Mutating a minibinder against a molybdopterin synthase sulfur carrier subunit

The target was the molybdopterin synthase sulfur carrier subunit from Actinopolyspora.

Target sequence: MEPERNVPTSRPEHAGGAATDSPERAPSGGVRVLVRYFAGARAAAGTAEENVEVTPAEADSGVTVSDVLRQVLAAHDARLGRVVAACSFLVDGVAVRDESTPVSDGSEVDVLPPFAGG

Starting binder sequence: QELSPAEQDEEILERLKEVVEKQKKTKTKSEMIKLFKEIAELQPSSNPEIFEKFYKFFKEKIKIVKQ

Modelled complex:
Amino acid sequence: MEPERNVPTSRPEHAGGAATDSPERAPSGGVRVLVRYFAGARAAAGTAEENVEVTPAEADSGVTVSDVLRQVLAAHDARLGRVVAACSFLVDGVAVRDESTPVSDGSEVDVLPPFAGG
Amino acid sequence: QELSPAEQDEEILERLKEVVEKQKKTKTKSEMIKLFKEIAELQPSSNPEIFEKFYKFFKEKIKIVKQ
Repeated sequence: MEPERNVPTSRPEHAGGAATDSPERAPSGGVRVLVRYFAGARAAAGTAEENVEVTPAEADSGVTVSDVLRQVLAAHDARLGRVVAACSFLVDGVAVRDESTPVSDGSEVDVLPPFAGG
Repeated sequence: QELSPAEQDEEILERLKEVVEKQKKTKTKSEMIKLFKEIAELQPSSNPEIFEKFYKFFKEKIKIVKQ
């Protein structure tokens, strides 16, 4: 149902950030993601899991798997980078086919190396 | 910490089993078959023995979801 005569202009971004002086914990467009590393990725990361704070590459855009990986690689050394290049990923248990896959606040990302073949 | 190749593969297998268990709570049989195919595309035949373990586990779980 669409009001015709008085169409509210809810498109403009004039949401007044009123009283931003008090609260400090307001991440603008960022999300927190739990990243879990398995097998060789766990060894390369030096931990089984970590929370990663991720901001989008573009303001007002959503956070994607590509953004998560960029933050992870920036926080780790080349050893993890080499392992991650061969890995597959799940977001909340769903296989990632495209790095532009959106990621929500509180999502879990699994980093799965290929089977080593033993 | 040094995991053997077999131990590395078992760790990945255990995570995939956990994913199947979690997803089956909200997914239909058809959706679970699609999940299995997607996982198989991620790890095609690189370890046939461990993949066979996953396939047997999956078949058993999908019998329960049969409806």

Nothing was measured in the laboratory: all structures and effects on binding described here are computed predictions.

Mutant 1. D9L/L35S weakened the modelled interaction relative to the starting binder, which remained the reference. D9, in the binder's first helix, had hydrogen-bonded to the backbone of target A116 and G117. Leucine cannot make such bonds and touched only target F115. Position 35 in the second helix grazed target G93 before and after. The lost bonds were a plausible cause, although the binder also shifted on the target.

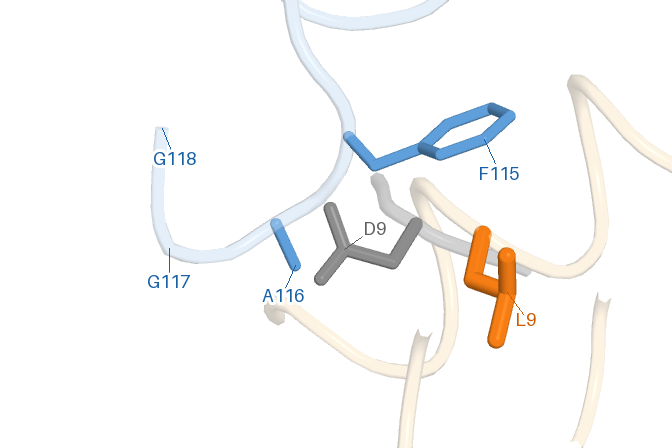
D9L beside target F115, A116, G117 and G118, with the old side chain gray, the new one orange and target residues blue. Throughout, dashed lines are the polar contacts of just the one model drawn; the description keeps to bonds found in a majority of the models.

Mutant 2. Q1S/Q43F was predicted to be beneficial and became the reference. Binder loop residue Q43 had hydrogen-bonded to the backbone of target P113 and F115. Phenylalanine gave up those bonds but lay against F115, which binder P44 now also reached. Because S1 made no lasting contact, nonpolar packing around the target's ring was the likelier source of the gain.

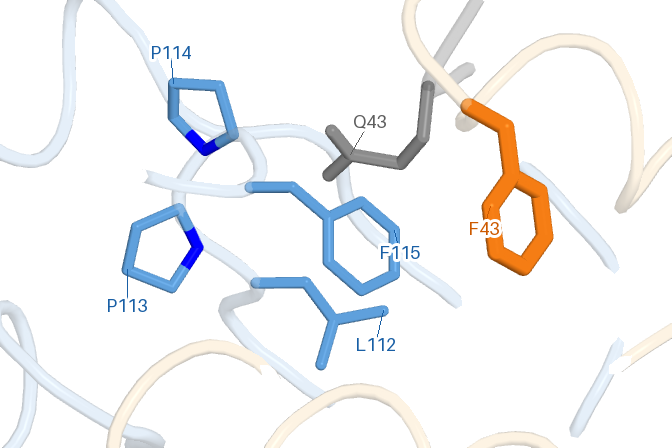
Q43F with target L112, P113, P114 and F115.

Mutant 3. With D9E/E11M, the modelled interaction became much weaker, and the pair was discarded. Glutamate kept the charge at binder position 9 but lost the bonds to target A116 and G117, suggesting that length mattered. In the same helix, E11 had formed a salt bridge with target R42 and a hydrogen bond to the backbone of target A39. Methionine offered only packing, against target F38 and R42. Either loss could have been costly.

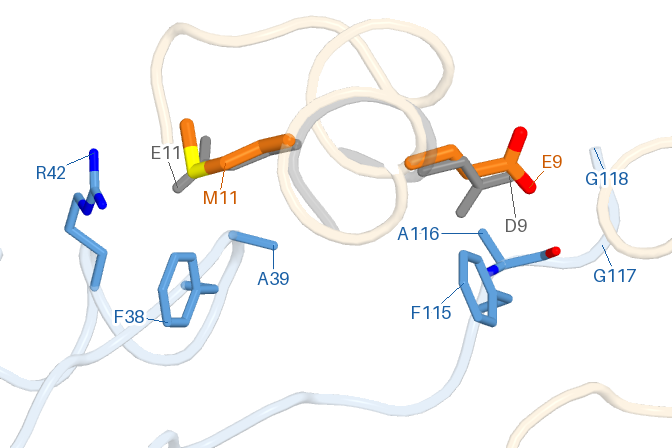
E11M and D9E with target F38, A39, R42 and F115 through G118.

Mutant 4. R15H/L35N strengthened the modelled interaction and was carried forward. In the binder's first helix, R15 had formed salt bridges with target E108 and D110, but lay near the likewise positive target R36. Histidine avoided that repulsion, stayed against target F38 and hydrogen-bonded to D110. Binder N35 bonded to the backbone of target G93 and A95, where leucine had hardly made contact. Both changes made chemical sense, and their contributions could not be separated.

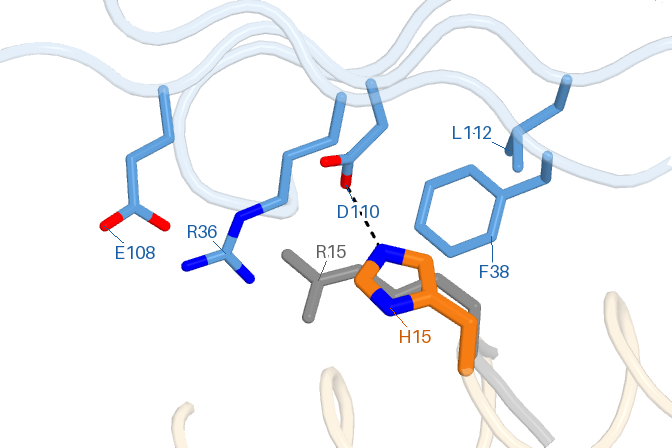
R15H with target R36, F38, E108, D110 and L112.

Mutant 5. E38M/S46K was predicted to be neutral, so the reference stood. Binder E38, in the second helix, exchanged its salt bridge with target R97 for a methionine contact with target A95. Loop position 46 only brushed target F115 and G117 as either residue. The salt bridge appeared dispensable, or else new contacts made up for it.

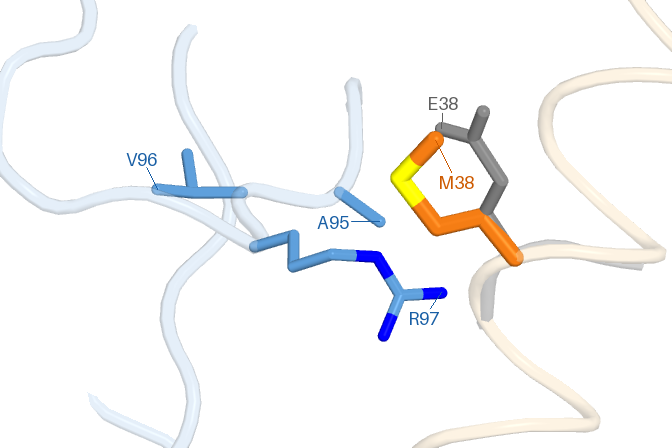
E38M with target A95, V96 and R97.

Mutant 6. Q8H/D9L was predicted to be strongly deleterious and was dropped. Histidine at binder position 8 touched target A39, as glutamine had. L9 again lacked the bonds to target A116 and G117, and binder I12 lost contact with target A39 and P113. The recurrence of D9L in a weaker design cast suspicion on it, without clearing Q8H.

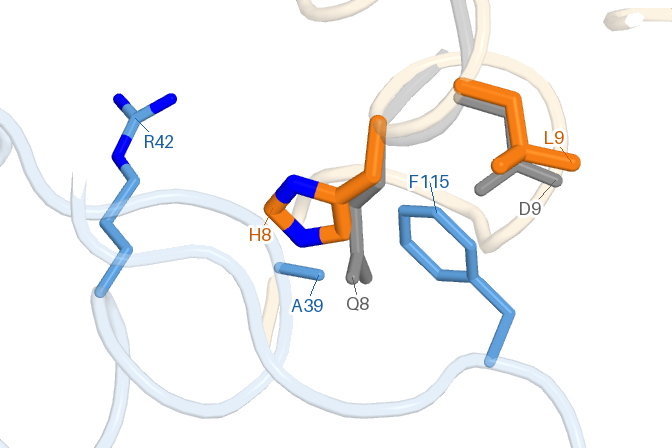
D9L and Q8H with target A39, R42 and F115, the old binder laid onto the new pose.

Mutant 7. The modelled interaction grew stronger with D9N/I50L, which became the reference. Asparagine, similar in size to aspartate, kept the contacts with target F115 and A116 and the bond to the A116 backbone, though not the one to G117. Position 9 therefore seemed to need a short polar group more than a charge. L50, in the binder's third helix, rested on F115 as isoleucine had. The contacts did not reveal why the pair helped.

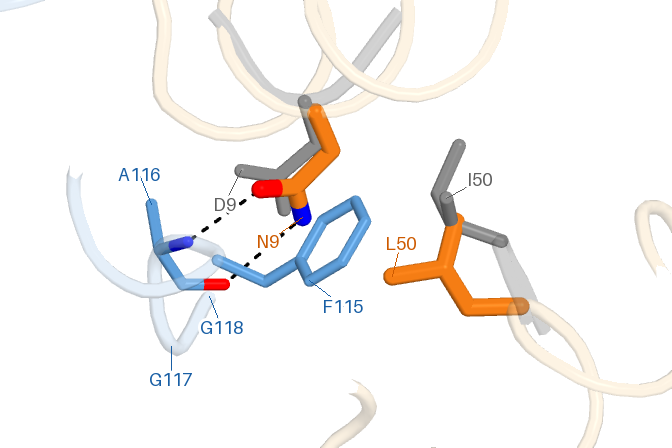
D9N and I50L with target F115, A116, G117 and G118.

Mutant 8. P44F/N47Q left the modelled interaction about the same and was not kept. In the binder's loop, F44 touched target F115 just as proline had, and Q47 reached it too, whereas N47 had made no stable contact. Binder F43 and L50 already lay against that ring, so perhaps little remained to be gained there.

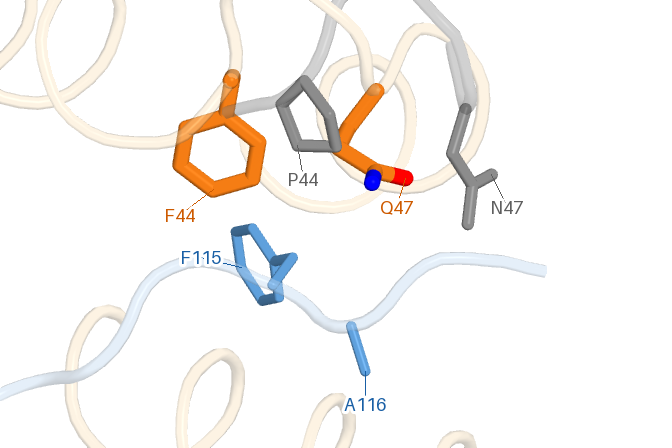
N47Q and P44F with target F115 and A116.

Mutant 9. P5F/Q8M made the modelled interaction weaker, leaving the reference in place. Near the start of the binder's first helix, F5 lay against target A116 and G117, which proline had only grazed. M8 preserved the contact with target A39. These contacts did not explain the decline.

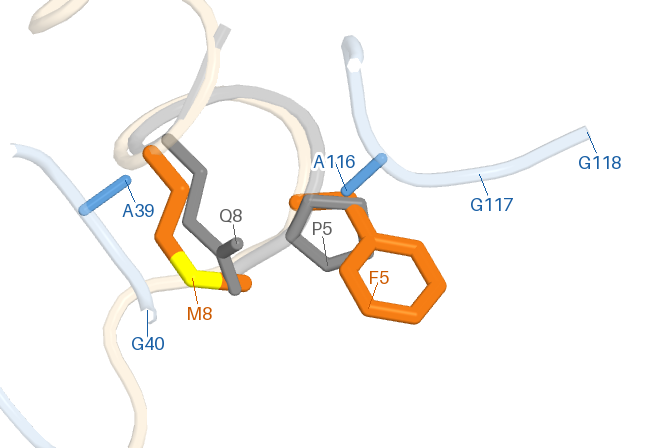
Q8M and P5F with target A39, G40, A116, G117 and G118.

Mutant 10. N47Q/Q67N had a neutral predicted effect and was set aside. This time binder Q47 hydrogen-bonded to the backbone of target A116, while the binder's last residue stayed clear of the target. A bond from a flexible side chain may barely repay the cost of fixing it in place and displacing water.

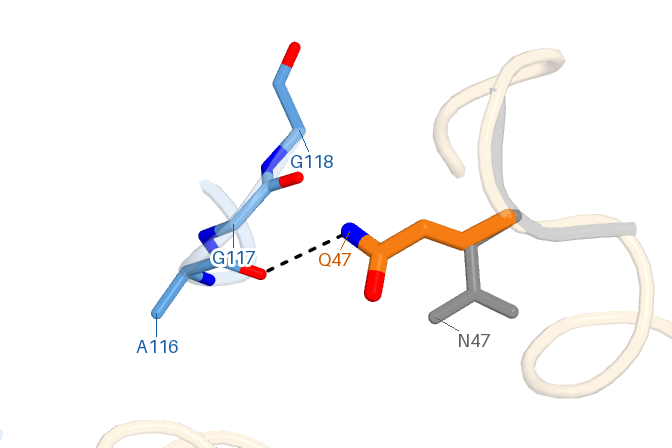
N47Q with target A116, G117 and G118.

Mutant 11. N9R/V19L greatly weakened the modelled interaction and was rejected. The long arginine found no stable partner, forfeiting N9's contacts with target F115 and A116, and binder I12 came away from target A39 and P113. Further along the helix, L19 touched target G93 as valine had. Position 9 was thus the more likely culprit.

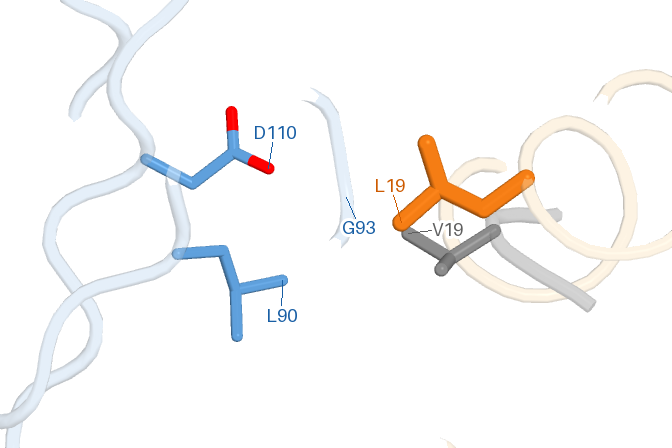
V19L with target L90, G93 and D110.

Mutant 12. For S30A/N47Q, the prediction was again neutral, and the reference was retained. Binder position 30, in the second helix, had no steady contact as serine or alanine. Q47 once more bonded to the backbone of target A116. Having brought no clear gain alongside three different partners, N47Q looked tolerated but unnecessary.

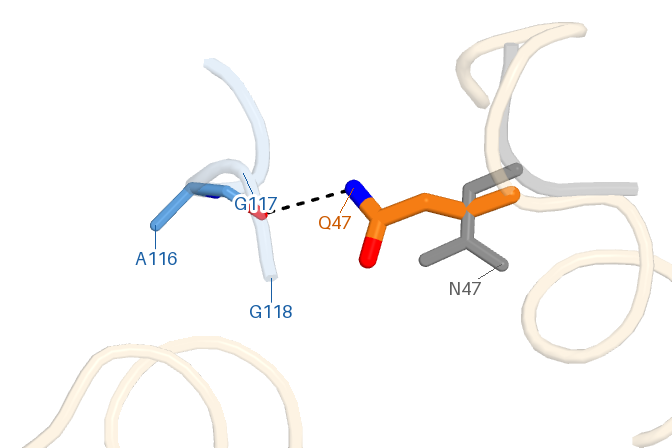
N47Q near target A116, G117 and G118.

Mutant 13. E11R/N35V was predicted to be highly deleterious and went no further. Reversing the charge at binder position 11 removed the salt bridge with target R42 and the bond to target A39, and the arginine scarcely reached target F38. Valine could not replace N35's hydrogen bonds to target G93 and A95, and also lost its contact with target V94. Polar anchors disappeared from the first and second helices together, so the damage could not be apportioned.

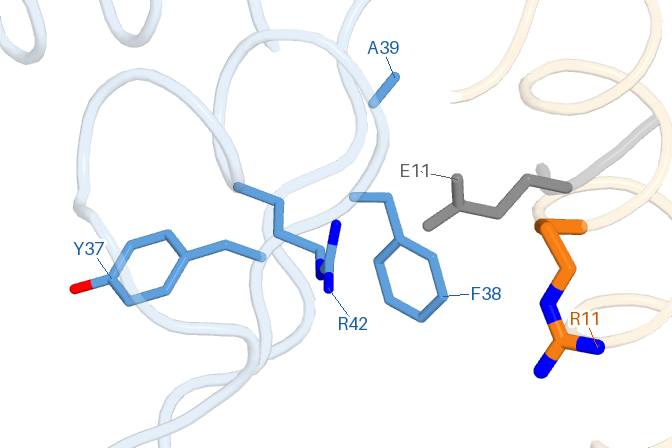
E11R with target Y37, F38, A39 and R42.

Mutant 14. The modelled interaction was far weaker with I12Y/I39V, and neither mutation was kept. Binder I12 had nestled among target A39, P113 and F115. Tyrosine gained contact with target L112 and a bond to the P113 backbone but left A39, and neighbouring binder E11 lost its own bond to A39. The bulky ring may have unseated this part of the helix. Binder position 39, in the second helix, was only marginally in contact before and after.

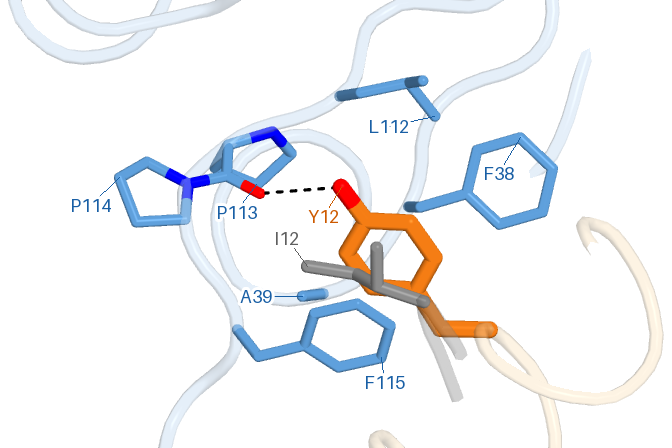
I12Y with target F38, A39 and L112 through F115.

Mutant 15. E21A/L42K was predicted to be deleterious and was not adopted. Binder position 21 had no lasting contact in either form. At the end of the second helix, K42 touched target S88 as leucine had. A charge may have been unwelcome in place of a nonpolar side chain, but the contacts gave no clear explanation.

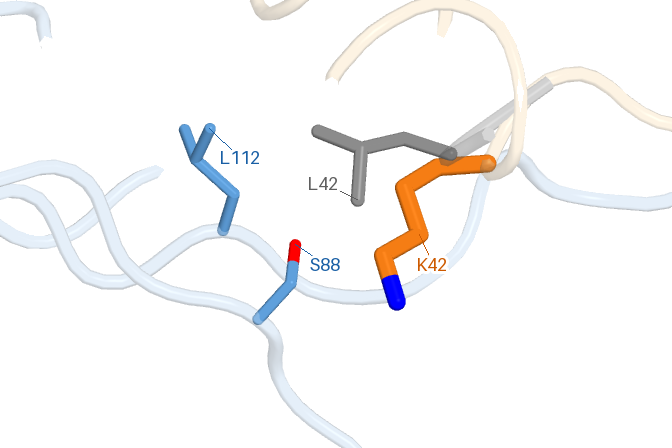
L42K with target S88 and L112.

Mutant 16. N9L/I12L sharply weakened the modelled interaction, so the reference held. L9 lost the bond to target A116, as leucine had before. Binder L12 lay against target F38 and F115 but no longer reached A39 or P113, and binder E11 lost its bond to target A39. This pair alone could not show which leucine was responsible.

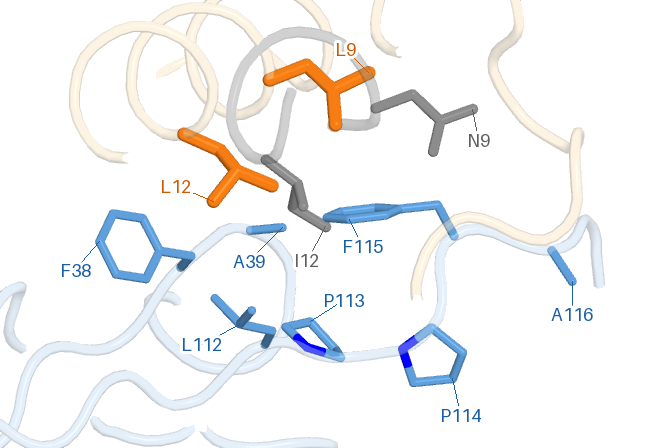
I12L and N9L with target F38, A39 and L112 through A116.

Mutant 17. I12L/E38V produced no appreciable change in the modelled interaction and was not carried forward. With N9 present, binder L12 sat against target L112, P113 and F115. Binder V38 kept E38's contact with target R97 and added target A95, again suggesting that no acid was needed there. The tolerance of I12L pointed to N9L as the main problem in mutant 16.

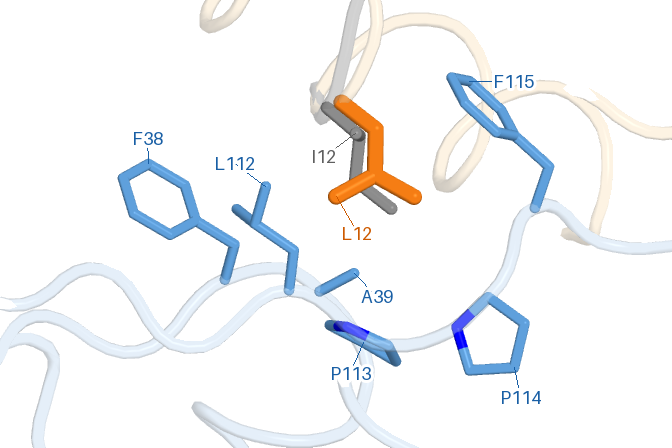
I12L with target F38, A39 and L112 through F115.

Mutant 18. E11W/I39L was predicted to be severely deleterious and was discarded. Binder W11 spread across target F38, A39 and R42, but without glutamate's salt bridge or backbone hydrogen bond. Binder L39 remained at the fringe, near target L90 and A95. As with methionine at position 11, packing apparently could not replace the polar contacts.

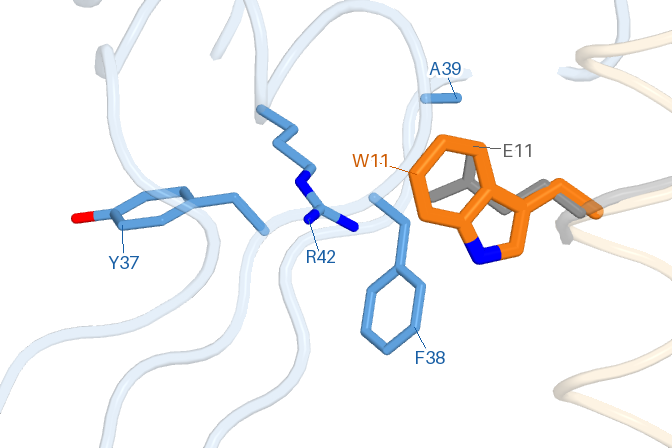
E11W with target Y37, F38, A39 and R42.

The best design was mutant 7, which carried Q1S/D9N/R15H/L35N/Q43F/I50L. Its modelled interaction was far stronger than that of the starting binder, and its interface was predicted with confidence.

Final binder sequence: SELSPAEQNEEILEHLKEVVEKQKKTKTKSEMIKNFKEIAELFPSSNPELFEKFYKFFKEKIKIVKQ

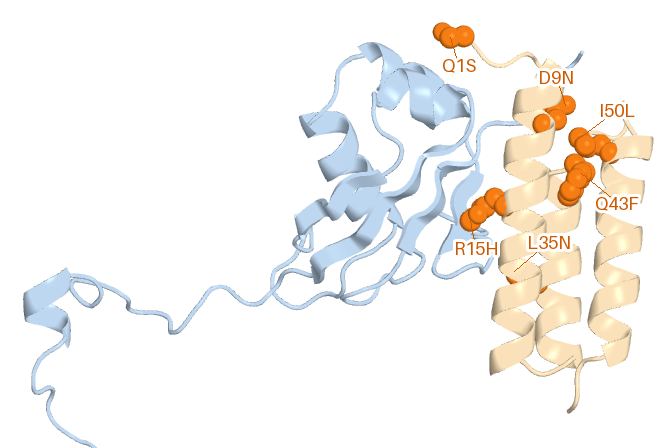
The whole final complex, with the target pale blue, the binder pale orange and side chains that differ from the start shown as orange spheres.

Since mutations came in pairs, the preferences at single positions were inferences. In the binder's first helix, the predictions favored a short polar residue at position 9, asparagine or aspartate, bonding to the backbone of target A116. They favored glutamate at 11, engaging target R42 and A39, and isoleucine or leucine at 12, against target P113 and F115. The best design also had histidine at 15 bonding to target D110, asparagine at 35 bonding to the backbone of target G93 and A95, and nonpolar residues at 43, 44 and 50 around target F115.

The predictions argued against long or nonpolar side chains at binder position 9, removal of the acid at 11 and tyrosine at 12, and less clearly against lysine at 42 or the P5F/Q8M pair. Binder positions 38 and 47 tolerated change without clear reward. Overall, the models favored well-fitted polar groups facing the target's loop backbone and R42, together with nonpolar cover for its F115.